Interviewer: What surface of the target does this binder cover?

Designer: A mostly helical patch, with adjoining loop residues, on a Shewanella protein of the adhesin biosynthesis transcription regulatory family. It presents small alanines, two arginines and a glutamate. All structures and effects on binding here are evaluated in silico, and none is measured.

Interviewer: The target sequence is: MNYLLPGSEPAERMNLIIDGTNMTSKAQIGALLEHYVNGLPAARACARYGIELSNFERAQTRLEAEAERIERIKEIDWARFGYQSQKTAPTYQLSDNNAGESA

The starting binder, a nanobody, is: QWQLVESGGGLVQAGGSLRLSCTASGFTLSIYGNGWYRQTAGNEREWVAFILDDGETNYADSVKGRFTISRDNAKNTVYLQMNSLKPEDTAVYYCATVDLNTNTDDRYWGQGTPVTVSS

In silico complex, binder last:
């Protein structure tokens, strides 16, 4: 659950991530949007949409996996194109690193 | 000691009606979400209808327009009015209560009431 923040996700971002999971249930998608975009507790979202909480939890795991996959692609693209901007270290690694830490 | 007791199930002909009741003791229904589920042999339990603590309701597509959930707070009872019944509605019907303010499944179930719809 490290890649998605309940109540803090833009709807457009959630819809793109959901599209990548091949989920098609309108009720399950509605419950996920209420939880991640609007911040409803999972139990309330599930009750509103008629979803078993265990099924909802499995859907959360699928969404987190897709969000992680997207993030790994972004990290590779940023390294390829020179967009390494964690904190700045003042530093310097020409090539970077990320790897290193102090520098 | 929470207790949910369903009643009102039975045998009815297709096109008929039944009203199921679920009465709670030991807690107040209206501060929770209350719902009806049904289960046929060999299948998982299926959600049917739900009423939230604020009175909002929702229904499974298969029962919309035929079933109505309601709550009588003075009697601490949730109802499911089932009209235009079909053989496909044959199942054991369960009442459930859930705390709407959690991220966990704290659902409390009744023991079920069987409904048979003959064709």
């Amino acid at each position: 659950m490290n890649y998605l923040l309940p109540g803090s996700e833009p709807a457009e971002r959630m819809n793109l991530i959901i599209d990548g999971t091949n989920m098609t249930s309108k009720a399950q998608i509605g419950a996920l949007l209420e939880h991640y975009v609007n911040g409803l507790p999972a139990a309330r979202a599930c009750a509103r949409y008629g979803i078993e909480l265990s099924n909802f939890e499995r859907a959360q795991t699928r969404l987190e996996a897709e969000a992680e996959r997207i993030e790994r692609i972004k990290e590779i693209d940023w390294a390829r194109f020179g967009y390494q901007s964690q904190k700045t270290a003042p530093t310097y690694q020409l090539s970077d690193n990320n790897a290193g830490e102090s520098a | 000691q929470w207790q949910l007791v369903e009643s009102g199930g039975g045998l009815v002909q297709a096109g008929g009606s039944l009203r199921l009741s679920c009465t709670a003791s030991g807690f107040t229904l209206s501060i929770y979400g209350n719902g009806w589920y049904r289960q046929t042999a060999g299948n998982e339990r299926e959600w049917v209808a739900f009423i939230l603590d604020d009175g909002e309701t929702n229904y499974a597509d298969s029962v919309k327009g035929r079933f109505t959930i309601s709550r009588d707070n003075a009697k601490n009872t949730v109802y499911l009015q089932m009209n235009s019944l079909k053989p496909e509605d044959t199942a054991v019907y369960y009442c459930a209560t859930v705390d709407l303010n959690t991220n966990t499944d704290d659902r409390y179930w009744g023991q079920g009431t069987p409904v048979t719809v003959s064709s």

Numbering runs sequentially along each chain, without an antibody scheme. Each trial changes the binder and is compared with the baseline, the best design so far. What does N103D do, in the CDR3 loop?

Designer: It performs about the same in silico, so the baseline stays. Both asparagine and aspartate rest against target A42 and hydrogen bond to its backbone. Their similar shape may matter more here than their charge.

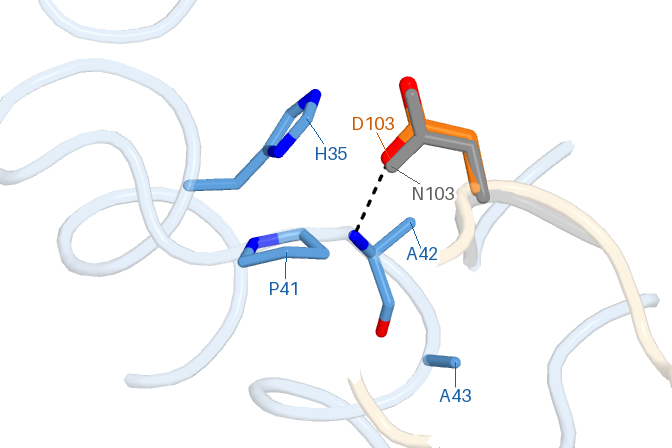
N103D near target H35, P41, A42 and A43, with the old side chain gray, the new one orange and target residues blue. Throughout, dashed lines are the polar contacts of just the one model drawn; the description keeps to bonds found in a majority of the models.

Interviewer: What about L100E, in the same loop?

Designer: It underperforms in silico and is dropped. Binder L100 lies against target R44, and their backbones share a hydrogen bond. With glutamate, the binder has no reliable placement. An acid beside an arginine sounds attractive, but leucine's nonpolar packing may be worth more.

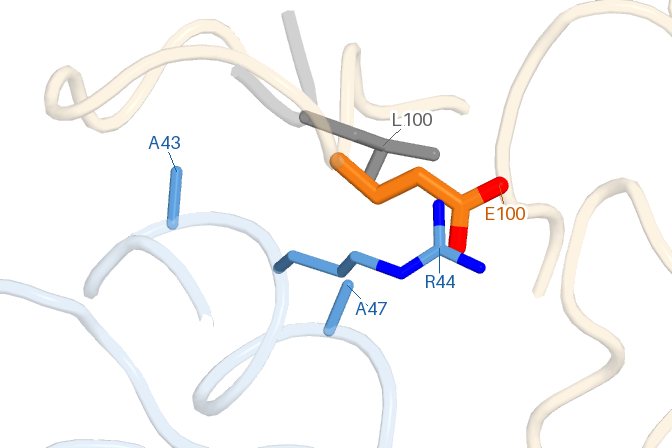
L100E beside target A43, R44 and A47.

Interviewer: And F50W/V98L, in CDR2 and CDR3?

Designer: The pair is predicted to stabilize the complex and becomes the baseline. Binder W50 covers target A47 as phenylalanine does, while L98 packs against target A43, which valine only grazes. Larger hydrophobic groups plausibly fill the space around these alanines, though neither change can be credited separately.

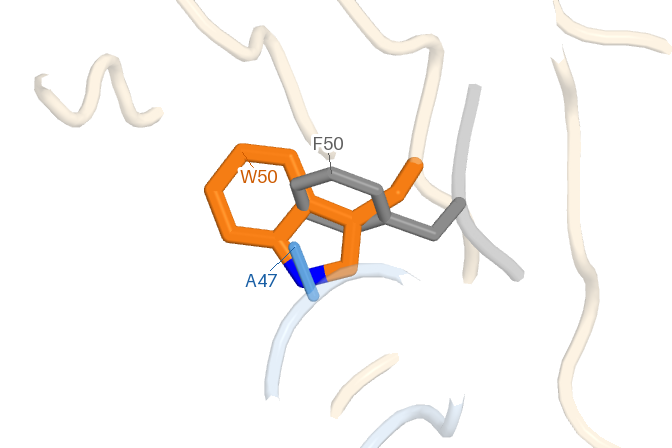
F50W with target A47.

Interviewer: How does L100V/N101L fare?

Designer: It underperforms by a wide margin in silico. In the baseline, both CDR3 residues hold target R44, L100 through packing and a backbone hydrogen bond, N101 through another hydrogen bond. The variant has no dependable pose. Valine's shorter reach and the loss of asparagine's polar amide could both contribute.

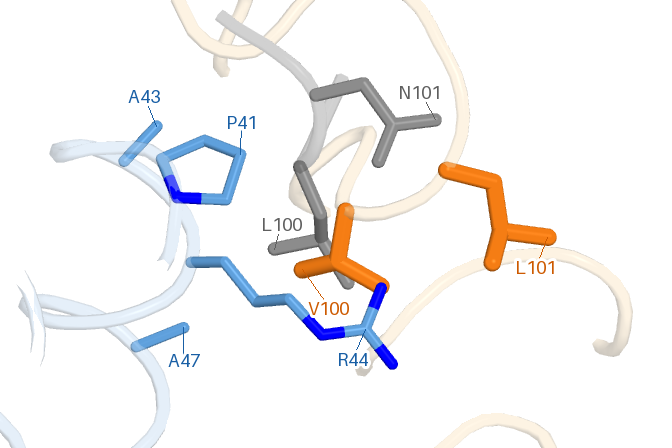
L100V/N101L near target P41, A43, R44 and A47.

Interviewer: What happens with L52W/N101F?

Designer: It is predicted to destabilize the complex greatly. Binder L52, in CDR2, sits against target A47, and N101 bonds to target R44. With the two rings, the binding geometry is uncertain. Tryptophan may crowd the helix, and phenylalanine's side chain cannot supply that hydrogen bond.

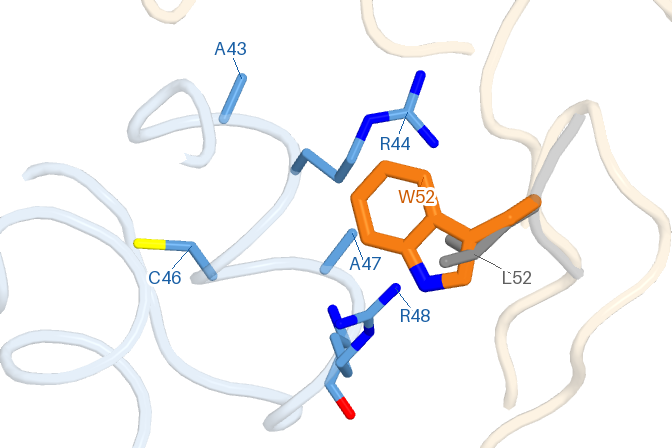
L52W, laid onto the earlier design's pose, near target R44, A47 and R48.

Interviewer: And N103Y on its own?

Designer: It strongly underperforms in silico. Asparagine fits against target A42 and bonds to its backbone, whereas the tyrosine variant cannot be placed with confidence. Since aspartate is tolerated, I infer that this site suits a compact polar group.

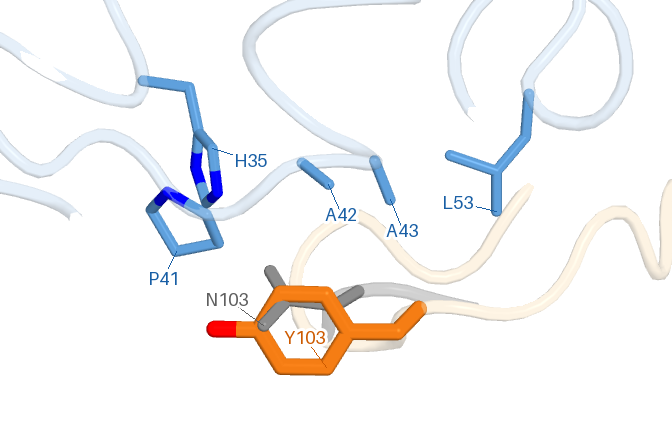
N103Y near target H35, A42, A43 and L53.

Interviewer: What does N58V/N103W do?

Designer: This pair is predicted to destabilize the complex severely. Both asparagines hydrogen bond to the target's backbone, N58 from CDR2 at R48 and N103 at A42. No convincing pose emerges for the variant. Valine's side chain cannot hydrogen bond and tryptophan is much bulkier, so either might be responsible.

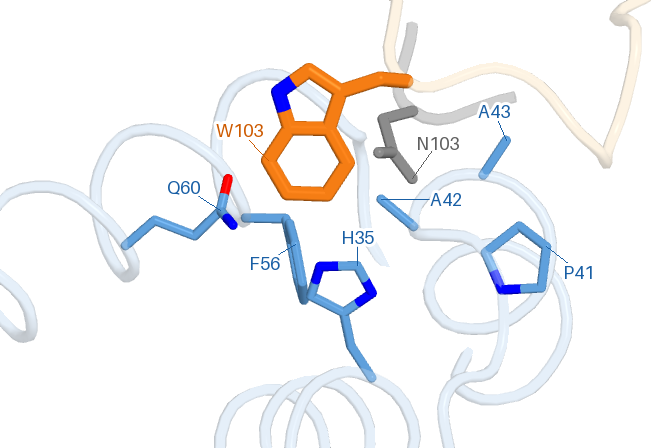
N103W near target H35, A42, F56 and Q60.

Interviewer: How about E56Y/R107H, in CDR2 and CDR3?

Designer: It outperforms the baseline in silico and is carried forward, despite giving up salt bridges from binder E56 to target R48 and from binder R107 to target E52. Y56 still lies against R48, while H107 has no steady partner. Elsewhere, binder D54 gains a salt bridge to R48, binder L52 packs against that arginine, and binder D105 is no longer close to the like charge of E52. These adjustments may repay the losses, but the trial does not separate the two changes.

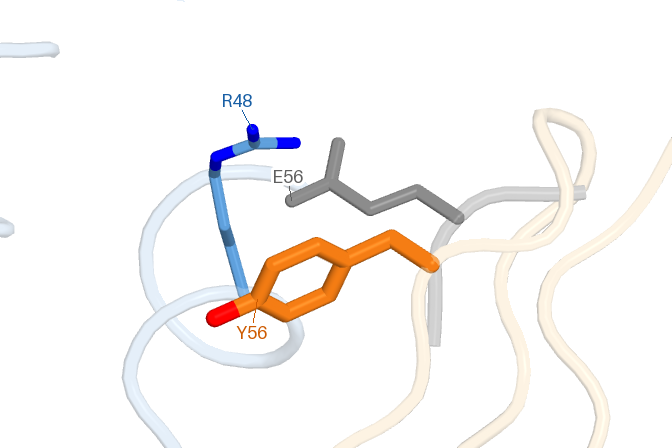
E56Y with target R48.

Interviewer: What comes of L100Y/T102W?

Designer: In silico, it underperforms heavily. This stretch of CDR3 pairs backbone to backbone with the target, L100 with R44 and T102 with A42 and A43. The variant's placement is unresolved. Such bonds need a precise loop shape, which large rings could disturb.

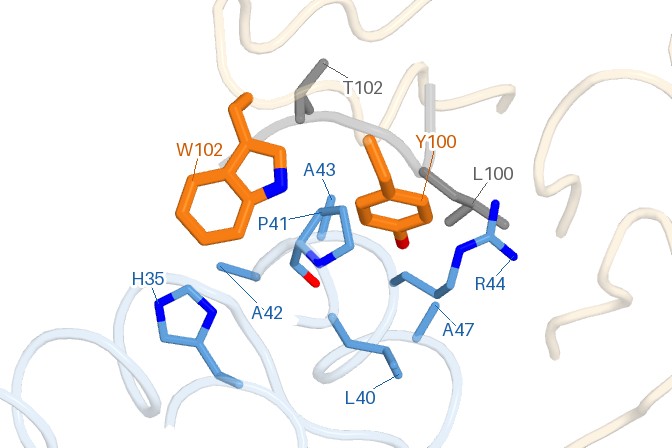
L100Y/T102W, laid onto the earlier design's pose, near target A42, A43 and R44.

Interviewer: And L52Y alone?

Designer: It is predicted to destabilize the complex markedly. Leucine nestles against target A47 and R48, and tyrosine leaves no trustworthy pose. This suggests limited room for an aromatic ring, which also fits the trial containing L52W.

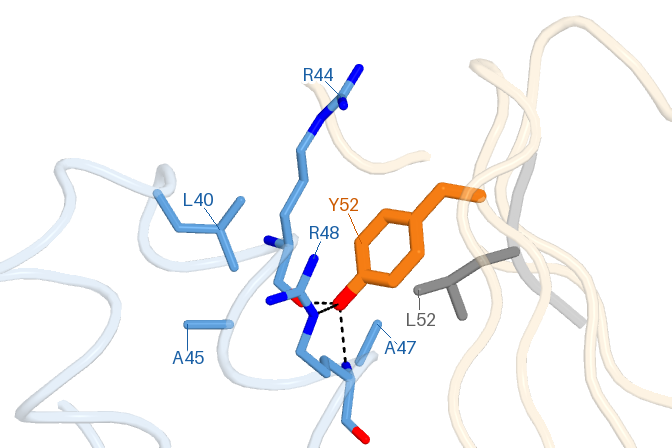
L52Y near target R44, A45, A47 and R48.

Interviewer: What about W50F/N103Y?

Designer: It underperforms sharply in silico. The baseline has W50 against target A47 and N103 bonded to the backbone of target A42, while the variant's contacts cannot be read reliably. N103Y alone carries a large penalty on an earlier baseline, so this says little about returning to phenylalanine.

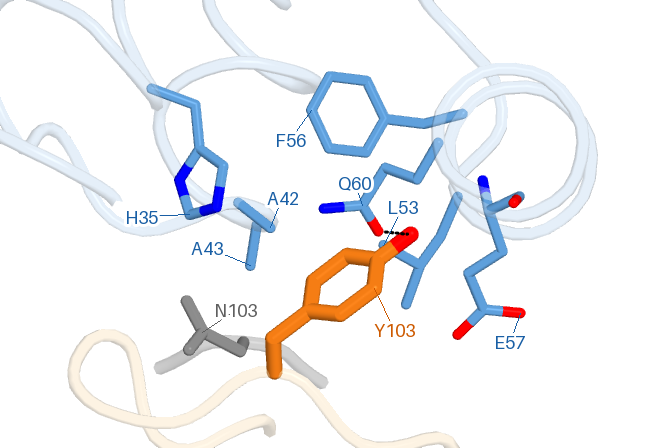
N103Y near target H35, A42, L53 and F56.

Interviewer: How does Y56G/N103S compare?

Designer: It is predicted to destabilize the complex greatly. Glycine removes the ring lying on target R48, and serine may be too short to reproduce asparagine's contacts with target A42. The binder finds no clear position. With both changed together, serine's own effect remains unknown.

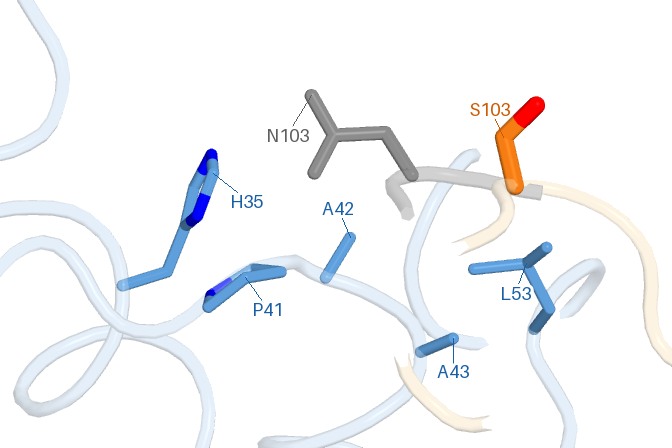
N103S near target H35, P41, A42 and A43.

Interviewer: What does H107K do?

Designer: It outperforms in silico and becomes the baseline. Where histidine makes no lasting contact, lysine forms a salt bridge with target E52, and binder Y37, in the framework, gains a hydrogen bond to the same glutamate. Binder D105 is again near E52, but a flexible, positive side chain plausibly offsets that repulsion.

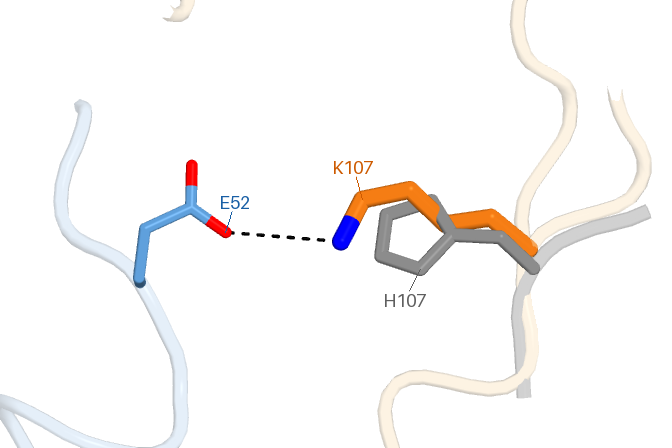
H107K with target E52.

Interviewer: And L98W/K107R?

Designer: The pair strongly underperforms in silico. L98 only brushes target A43 in this baseline, and tryptophan merely skims A43 and A47. R107 does not keep lysine's salt bridge to target E52, and binder Y37 loses its bond there too. Binder W50 gains packing with target G50 and I51, and binder N58 bonds to the backbone of target A47, apparently without compensating. Arginine does reach E52 in the starting design, so the loss may reflect a shift caused by the combination.

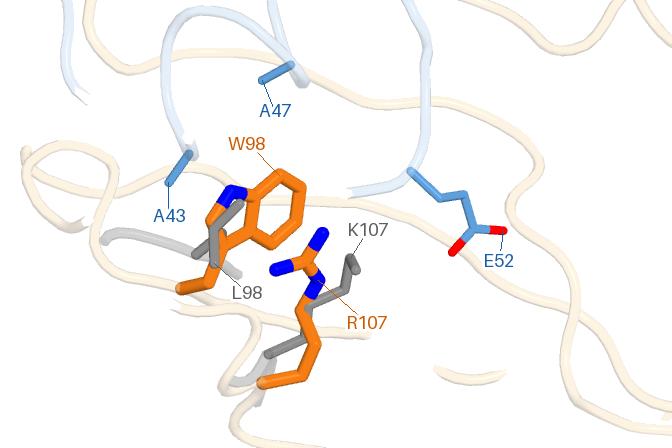
L98W/K107R with target A43, A47 and E52.

Interviewer: What happens with D54Y/D99I?

Designer: Together they are predicted to destabilize the complex severely. Binder D54, in CDR2, forms a salt bridge with target R48, while D99, in CDR3, hardly reaches target A43. The variant has no well-defined pose. Losing the charge pair may hurt, but so may replacing D99.

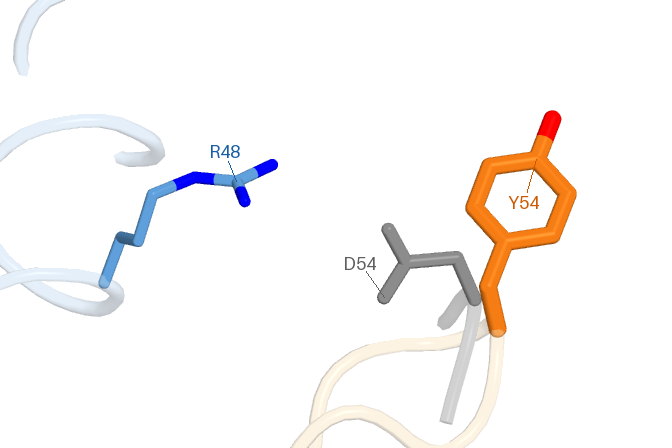
D54Y, laid onto the earlier design's pose, with target R48.

Interviewer: How about Y56H/L100N?

Designer: It underperforms by a large margin in silico. Binder Y56 and L100 lie against target R48 and R44 respectively, and the variant cannot be positioned reliably. Arginine offers a hydrocarbon stem and a flat face as well as a charge, and these more polar replacements may cover those surfaces poorly.

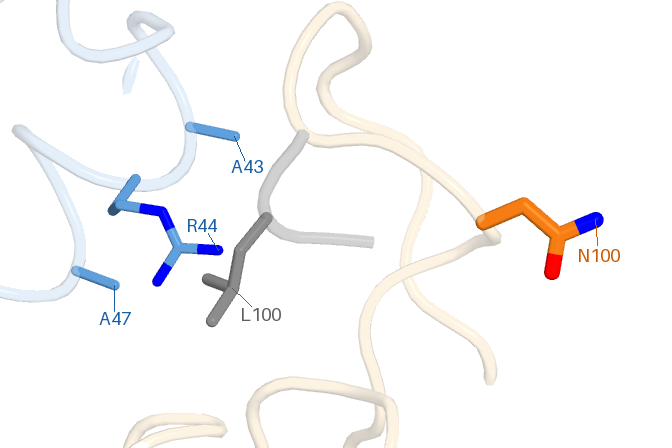
L100N, laid onto the earlier design's pose, near target A43, R44 and A47.

Interviewer: And N103F?

Designer: It is predicted to destabilize the complex strongly. Phenylalanine keeps the packing against target A42 and adds target H35 and P41, but loses the hydrogen bond to the A42 backbone. Touching more of the target seems a poor exchange for that well-placed polar contact.

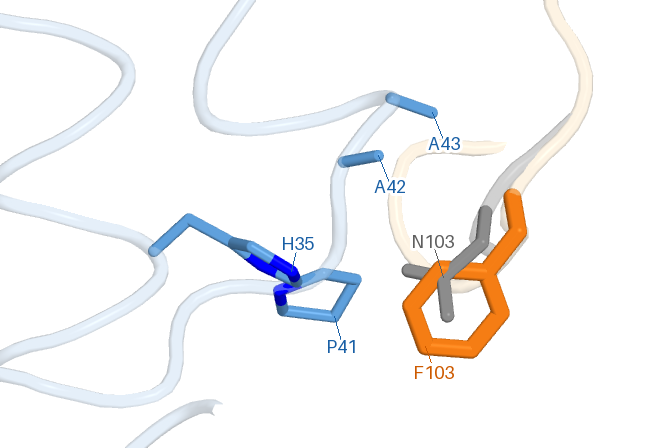
N103F near target H35, P41, A42 and A43.

Interviewer: What does D99L do?

Designer: It greatly underperforms in silico. Aspartate and leucine both make only glancing contact with target A43, so the contacts do not explain the result.

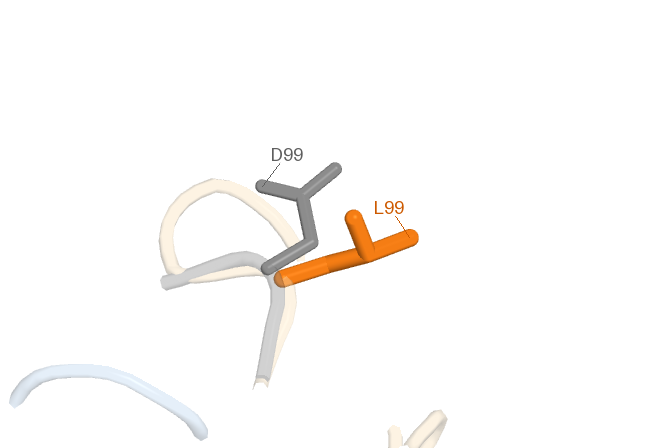
D99L, with no target residue close enough to be drawn.

Interviewer: Which design ranks best overall?

Designer: The one carrying F50W/E56Y/V98L/R107K relative to the start. It far outperforms the starting design in silico, and its interface is predicted with confidence.

Its sequence is: QWQLVESGGGLVQAGGSLRLSCTASGFTLSIYGNGWYRQTAGNEREWVAWILDDGYTNYADSVKGRFTISRDNAKNTVYLQMNSLKPEDTAVYYCATLDLNTNTDDKYWGQGTPVTVSS

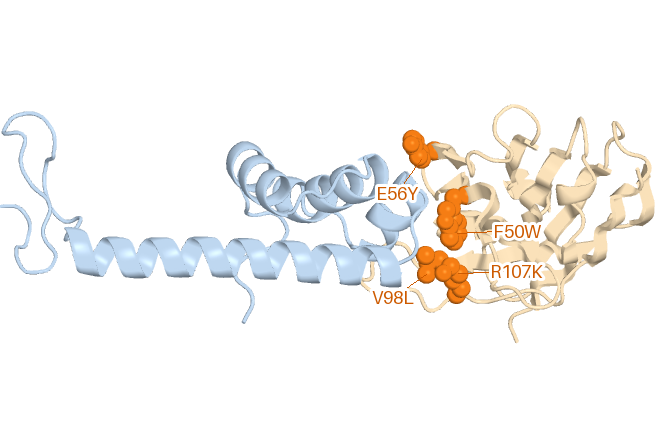
The whole final complex, with the target pale blue, the binder pale orange and side chains that differ from the start as orange spheres.

Interviewer: So what does this target want from a binder?

Designer: The predictions favor a CDR3 that follows the backbone of target A42 to R44. Binder L100 supplies nonpolar packing, L100 and T102 make backbone hydrogen bonds, and position 103 takes a compact polar residue, asparagine or aspartate. Binder N101 and D53 engage target R44 through a hydrogen bond and a salt bridge.

Around target R48, they favor packing from binder L52 and Y56, an acid at 54, and N58 bonded to the backbone. Binder tryptophans 47 and 50 cover target G50 and A47, with leucine at 98 near target A43. Target E52 is met by binder K107 and Y37.

They disfavor aromatic rings at binder positions 52 and 103, glutamate at 100, and leucine in place of D99, however peripheral that residue looks. The other replacements at 100 to 102 underperform in silico as parts of pairs, so the evidence is less direct, but it favors keeping that segment intact.